Designing a minibinder against the RNase YbeY

The starting design was a 68-residue minibinder that lay with one strand paired against a strand of its target, the rRNA maturation RNase YbeY from endosymbiont GvMRE of Glomus versiforme. Every structure and binding effect described here was predicted by computer, not measured.

Target sequence: MAIKLKNKLKKTAQLVEKNANLDQKRNWFLNLILIDEKESQELNKQYRQKNYPADVLTFPFAYLYHENIDNCEDLGDIFVCYPLVKNHIQEFQTSFDEEICLIFTHGMLHLLGYNHQKEDEKKIMFDLQDKTLAKINWEYS

Starting design: MSFEAVDAFLDTEEGREFLEKFFDSGEVRLELEIMSDNGKPYLYLKFKENPSPETKELIREFVEAVKQ

Computed backbone of the complex, before any changes:
């Protein structure tokens, strides 16, 4: 029996919270937003000065407003360009659930302050990502 | 407009086909609000505000149909 995507996303959020040691962060929310290529390109142009759509864009609330994230109920937004995800599914013969869970895990870690600019930071972030996705993928068929 | 029909739009082929029709037109964005309440995440489905009246009615009818 296939596990519904909404339950996979809930499980993903729980695993990221646990694996990133966010037990001190209580009562938070974030938005995962699926958009078209036009809106993705507009956001990427406005905030990154790039004139092409991005597959994922993250906007941490604390980054934008410099507020104390421990008191913030809004972690920020993850924008996903649905047409680009669909193209990737077709190209690599993956599934929507696999791709969206990957993108959500990656985006949520960015909202929590992880990045991959330096090699040691990259290893930490991708190890958390892999640990999370390994738990999700066992129920996928 | 808040809907509790996440599984209708994300977990069914019919719901995904419905969303694809409107993603390409730019009338619909799918917003998922994921929240922690005492360590329990919740999921809420939100639609882009002010779609055309025709699109609003189609979304409402689809959501009502899958709730039954």
């Amino acid at each position: 029996m296939a596990i519904k995507l909404k339950n996979k996303l809930k499980k993903t959020a729980q695993l990221v919270e646990k694996n990133a040691n966010l037990d001190q962060k209580r009562n938070w929310f974030l938005n995962l937003i699926l958009i078209d290529e036009k809106e993705s390109q507009e956001l990427n142009k406005q905030y990154r000065q790039k004139n092409y759509p991005a597959d994922v864009l993250t906007f941490p609330f604390a980054y934008l407003y410099h507020e104390n994230i421990d008191n913030c109920e809004d972690l920020g937004d993850i924008f996903v360009c649905y047409p680009l995800v669909k193209n990737h599914i077709q190209e690599f013969q993956t599934s929507f659930d696999e791709e969206i869970c990957l993108i959500f895990t990656h985006g949520m870690l960015h909202l929590l302050g992880y990045n991959h600019q330096k090699e040691d930071e990259k290893k930490i972030m991708f190890d958390l990502q892999d640990k999370t996705l390994a738990k999700i993928n066992w129920e996928y068929s | 407009m808040s809907f509790e029909a996440v599984d209708a739009f994300l977990d069914t082929e019919e719901g995904r086909e419905f969303l694809e029709k409107f993603f390409d037109s730019g009338e619909v964005r799918l917003e998922l609000e994921i929240m922690s309440d005492n360590g329990k995440p919740y999921l809420y489905l939100k639609f882009k505000e002010n779609p055309s009246p025709e699109t609003k009615e189609l979304i409402r009818e689809f959501v009502e149909a899958v709730k039954q």

Leu30, Leu32, Ile34 and Ser36, on the binder's second strand, made backbone hydrogen bonds to target Leu34, Leu32, Leu30 and Trp28, respectively. On the binder's first helix, Phe23 rested against target Leu34, Ile35 and Tyr82, and Glu20 hydrogen-bonded to that tyrosine. Salt bridges joined binder Asp7, Arg16 and Arg29 to target Lys6, Asp97 and Glu39. Each mutant was made from, and compared with, the working design, meaning the best one up to that point.

1. M35G scored above the starting design and became the working design. The methionine, on the second strand, had leaned on target Phe29, whereas glycine only grazed Phe29 and Trp28. The binder shifted, bringing its Leu19 against target Leu34 and Phe96, though also placing its Asp11 near the like-charged target Asp97. Removing the side chain may have let the first helix settle onto that hydrophobic patch.

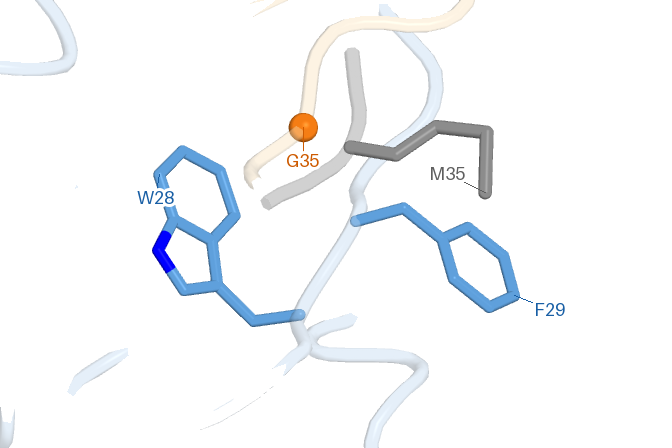
M35G beside target Trp28 and Phe29, with the old side chain in gray, the new residue in orange and target residues in blue. Throughout, dashed lines are the polar contacts of just the one model drawn; the text goes by what most predictions agree on, which may be fewer bonds.

2. S36R was expected to hurt. Arginine kept the second strand's backbone bond to target Trp28 and added a salt bridge to Glu17 and a hydrogen bond to the backbone of Gln24. However, the binder moved, and its Leu19 came away from target Leu34 and Tyr82. The new polar contacts probably did not repay the lost packing.

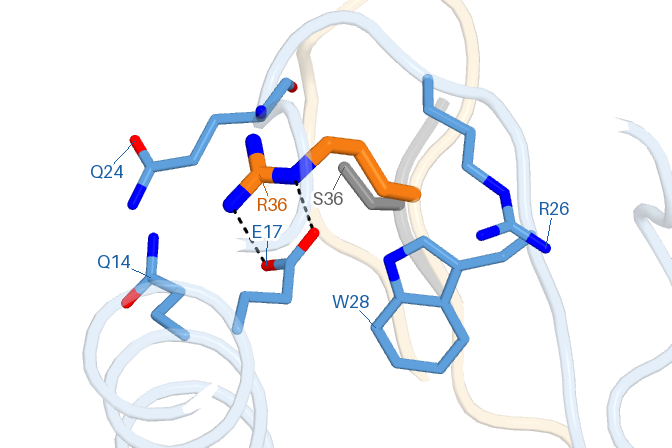
S36R with target Gln14, Glu17, Gln24, Arg26 and Trp28.

3. R16K, L19I and S36R together were inferior by the score. On the first helix, Lys16 lost the contact that arginine had made with target Phe96, and Ile19 reached only target Tyr82, where leucine had also covered Leu34 and Phe96. Binder Arg36 again paired with target Glu17 in a shifted pose. Thinner helix packing is a plausible cause, although the three effects could not be separated.

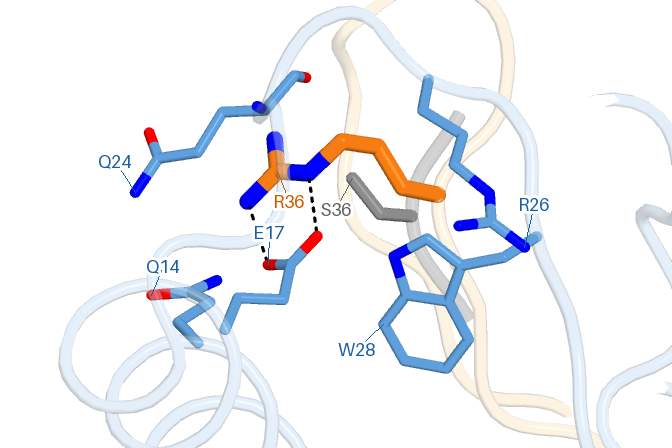
The S36R replacement among target Gln14, Glu17, Gln24, Arg26 and Trp28.

4. The mutant carrying R16M, F23N and L30Y scored far below the working design. Binder Met16 had no stable partner, and the small, polar Asn23 only brushed target Leu34, where phenylalanine had packed against both Leu34 and Tyr82. Binder Tyr30 preserved leucine's backbone bond and packing with target Leu34. The pose changed, and binder Leu19 also left Leu34 and Tyr82, suggesting that the helix had lost much of its hydrophobic footing.

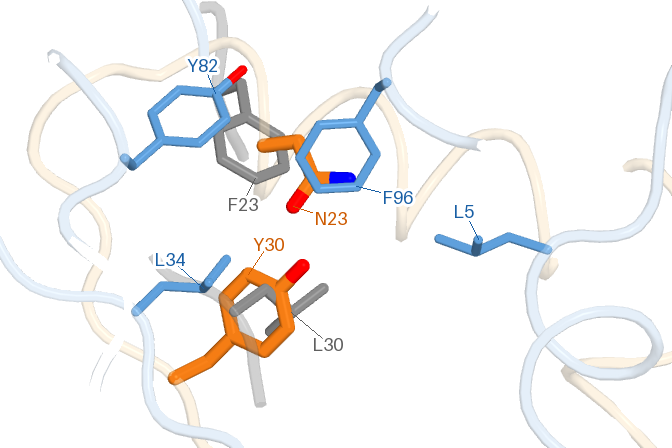
F23N and L30Y near target Leu5, Leu34, Tyr82 and Phe96, with the old binder overlaid on the new pose.

5. A8D, R29V and I34M were expected to hurt in combination. Asp8, in a binder loop, gained a salt bridge to target Lys4, but Val29 gave up arginine's bridge to target Glu39 and its packing on Ile33. Binder Met34 stayed against target Leu30 and Phe104 while trading Leu32 for Leu9. Losing the long, charged arginine may have mattered, but binder Leu19 also lost packing, and no replacement was tested alone.

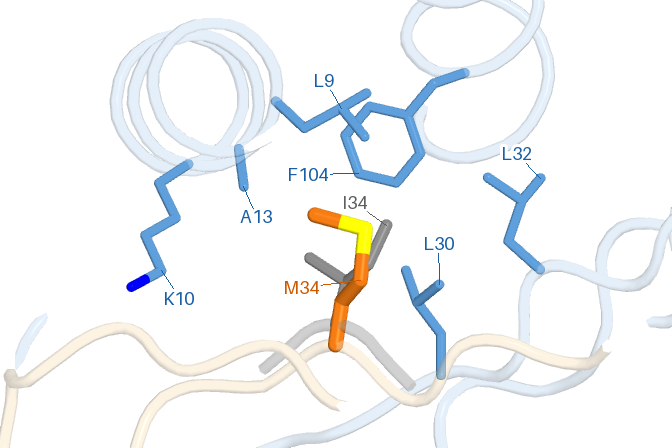
I34M surrounded by target Leu9, Lys10, Ala13, Leu30, Leu32 and Phe104.

6. By the score, E33T was inferior. Threonine kept this second-strand position against target Phe29 and added a hydrogen bond to Asn31. Although threonine generally suits strands, the binder shifted and its Leu19 lost target Leu34 and Phe96, which may have outweighed the local gain.

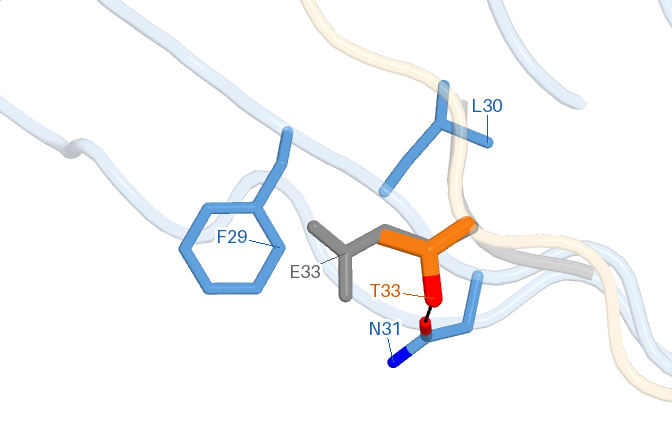
E33T next to target Phe29, Leu30 and Asn31.

7. L30M scored below the working design. Methionine made the same backbone bond and side-chain contact with target Leu34 as leucine had. Elsewhere, binder Leu19 left target Phe96, and binder Val28 lost its backbone bond to target Asp36. The more flexible side chain perhaps supported this end of the paired strand less well.

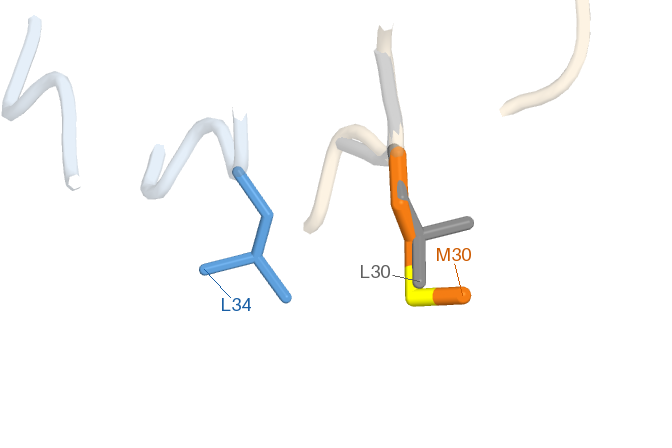
L30M and target Leu34.

8. F23V was expected to hurt a great deal. Valine still touched target Leu34 and Tyr82, and binder Asp24 even gained a salt bridge to target Lys86, but binder Leu19 lost Tyr82 and binder Val28 lost its backbone bond to target Asp36. Valine is smaller than phenylalanine and less comfortable in a helix. Together with the earlier asparagine mutant, this suggested that the patch needed a large hydrophobic side chain to fill it.

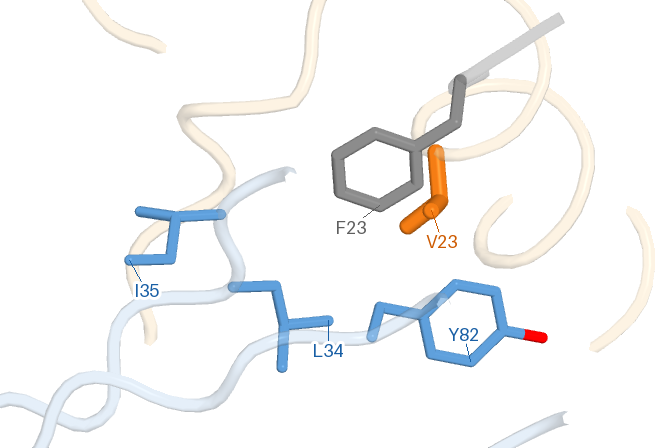
F23V facing target Leu34, Ile35 and Tyr82.

9. Combining L32Y, L43W and F62L gave a mutant that scored below the working design. Binder Tyr32 kept its backbone bond to target Leu32, but its packing moved from that residue to Leu34. On the third strand, Trp43 spread over target Leu5, Lys6, Leu9 and Lys10, where leucine had met only Lys10. Binder position 62 had no lasting target contact either way. The bulkier residues may have disturbed the fit, since binder Val28 parted from target Asp36 and binder Leu19 from target Leu34.

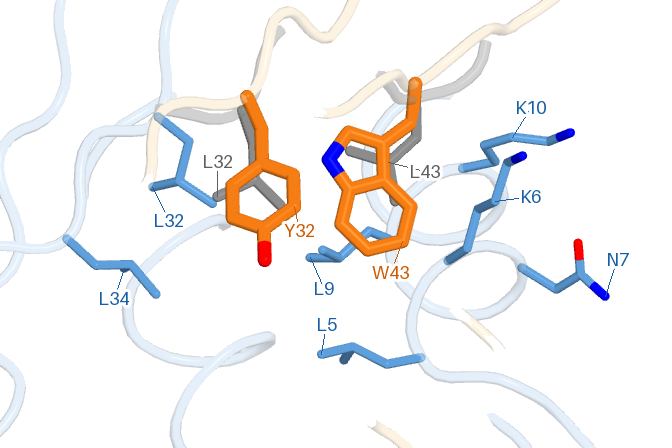
L32Y and L43W with target Leu5, Lys6, Leu9, Lys10, Leu32 and Leu34.

10. A5M was inferior by the score. Neither alanine nor methionine at this binder loop position held a contact with the target, and nothing changed elsewhere in the interface. The contacts did not explain this result.

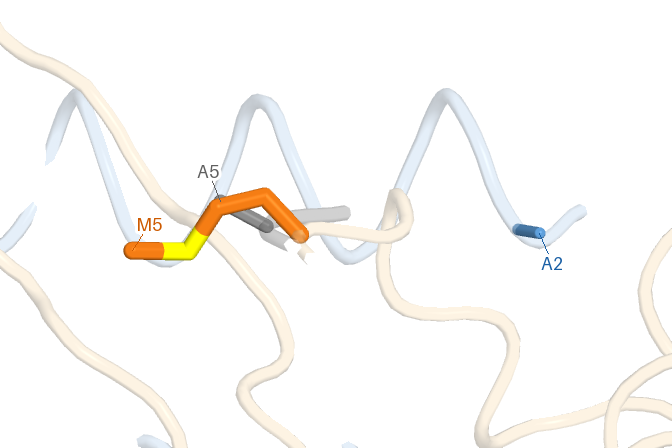
A5M shown with target Ala2.

11. A5P, E57A and V63I together scored below the working design. None of these positions, the first in a loop and the others on the binder's second helix, engaged the target consistently before or after. Binder Leu19 did lose target Leu34, so an indirect effect on the binder's shape was possible, but the cause remained unclear.

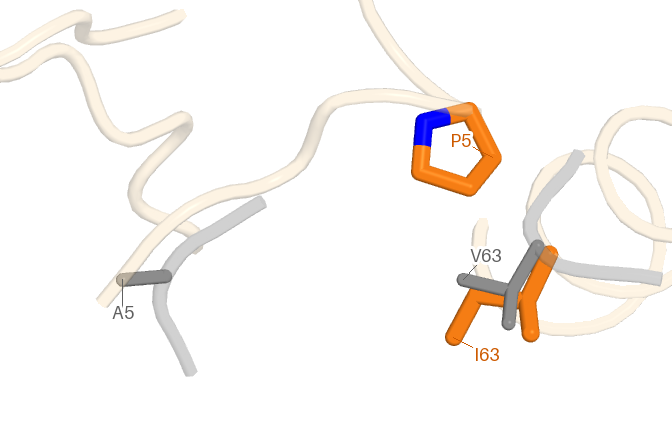
A5P and V63I, with the old binder overlaid on the new pose and no target residue near enough to draw.

12. The replacement E20V was expected to hurt. Glutamate on the first helix had lightly touched target Tyr82 and Lys86, while valine only skimmed Lys86, and neighboring binder Leu19 lost target Leu34 and Phe96. An acidic side chain probably suited a spot beside a lysine and a tyrosine hydroxyl better than a nonpolar one.

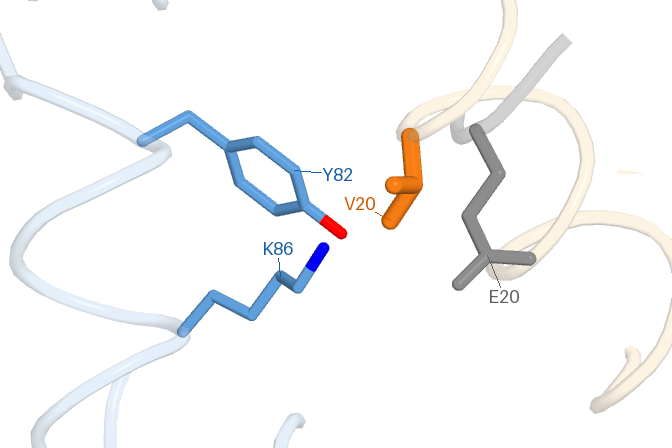
E20V near target Tyr82 and Lys86.

13. P41T scored below the working design. Proline on the third strand had rested on target Gln14, and threonine added a hydrogen bond to it as well as packing on Lys10. Meanwhile, binder Leu19 lost target Leu34 and Phe96, and binder Val28 lost its bond to target Asp36. A local gain again seemed to carry a cost elsewhere.

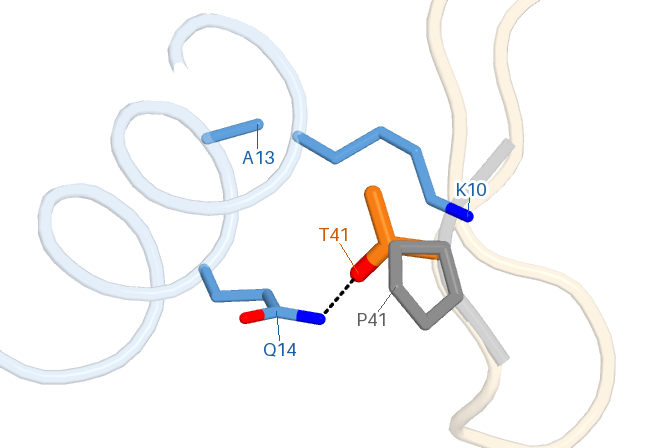
P41T with target Lys10, Ala13 and Gln14.

14. A5E, E31Y and L43A together were superior by the score, and all three joined M35G in the working design. Binder Glu5 made only glancing contact with target Lys4. On the second strand, Tyr31 covered target Asn31 as well as the Ile33 that glutamate had touched. Binder Ala43 gave up leucine's contact with target Lys10, but packed on Leu5 and made a backbone hydrogen bond to it. Binder Arg29 also gained target Phe79, while binder Val28 left target Asp36. The small alanine may have let the third strand approach closely enough to pair, though no single replacement could be credited.

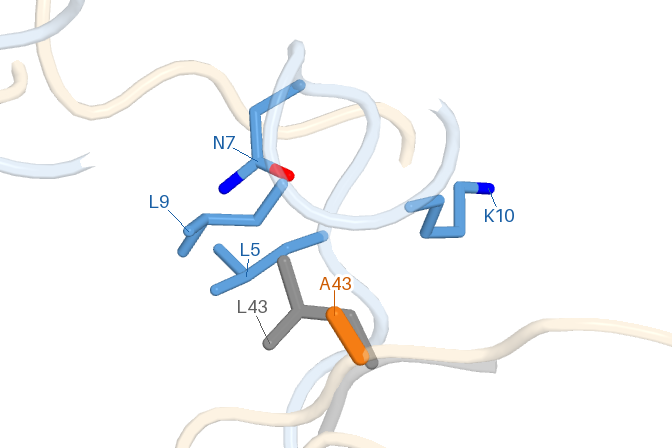
L43A beside target Leu5, Asn7, Leu9 and Lys10.

15. E20D scored about level with the working design and was not kept. By now binder Glu20 had a hydrogen bond to target Tyr82 and a salt bridge to Lys86, and aspartate retained both, though not the packing on Lys86. Set beside E20V, this suggested that the carboxylate mattered more than side-chain length.

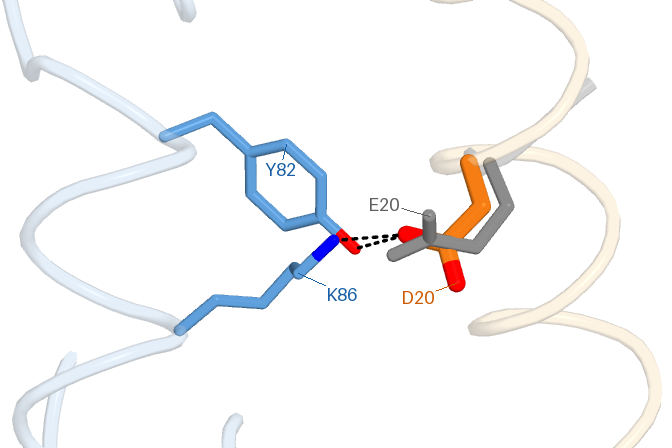
E20D with target Tyr82 and Lys86.

16. With A8E, S36R and A43V, the mutant was far inferior by the score. Binder Glu8 formed a salt bridge to target Lys4 but lacked alanine's backbone bond to Lys6. Binder Val43 touched target Lys6 and Leu9 but lost the backbone bond to Leu5. Binder Arg36 once more bridged to target Glu17. The likeliest reading was that side-chain contacts made poor substitutes for backbone pairing near the target's N-terminus, although S36R had also been unfavorable alone.

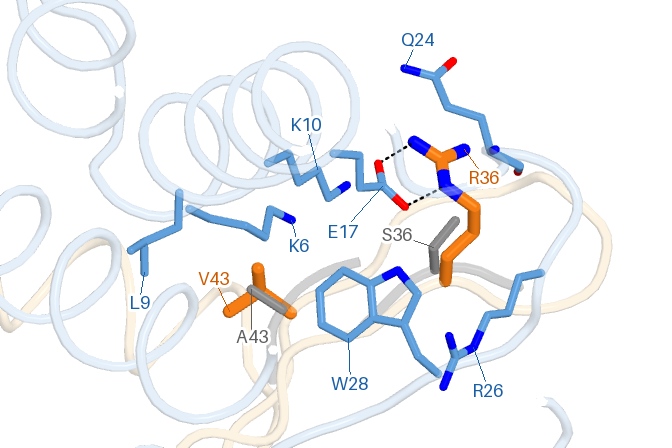
S36R and A43V with target Lys6, Leu9, Lys10, Glu17, Gln24, Arg26 and Trp28.

17. R16K scored far below the working design. Arg16, on the first helix, had no persistent target contact at this stage, and lysine only grazed target Tyr82, so direct contacts did not account for the drop. Binder Leu10 and Leu19 both lost target Phe96, and binder Phe9 lost target Lys6. Arginine may have helped position the helix and the loop before it, which would fit the poor showing of the earlier mutants carrying lysine or methionine here.

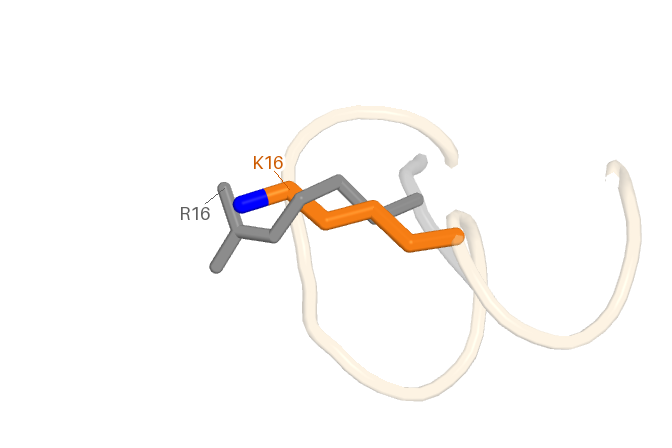
R16K, with no target residue close enough to be shown.

The best design overall was mutant 14, which carried A5E, E31Y, M35G and L43A. It scored far above the starting design, and its interface was predicted with confidence.

Final design: MSFEEVDAFLDTEEGREFLEKFFDSGEVRLYLEIGSDNGKPYAYLKFKENPSPETKELIREFVEAVKQ

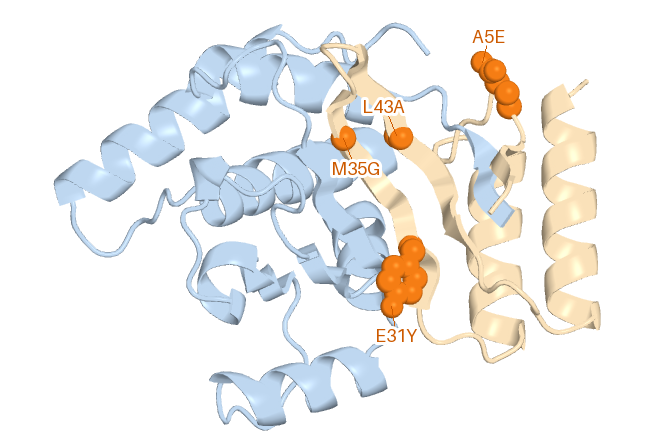
The whole final complex, with the target in pale blue, the binder in pale orange and side chains that differ from the start as orange spheres.

The predictions favored a binder that paired its backbone with this target in two places. Binder positions 30, 32, 34 and 36 ran along the target strand from Leu34 to Trp28, while binder Ala43, Leu45 and Phe47 bonded to target Leu5, Ile3 and Met1, supported by binder Ala8 on target Lys6. The preferred binder side chains were leucine at 30 and 32, isoleucine at 34, and small residues at 35, 36 and 43, with tyrosine at 31 covering target Asn31 and Ile33. The evidence for binder positions 31, 32, 34 and 43 came only from combined replacements.

The predictions also favored covering the target's Leu34, Tyr82 and Phe96 patch with a large aromatic at binder position 23 and leucine at 19. Around it, they preferred an acid at 20 facing target Tyr82 and Lys86, arginine at 29 facing target Glu39, and arginine at 16 even without a direct contact. The changes to avoid were shrinking binder Phe23, replacing Arg16, putting arginine at 36, and adding peripheral salt bridges or hydrogen bonds at the expense of backbone pairing or the first helix's hydrophobic packing.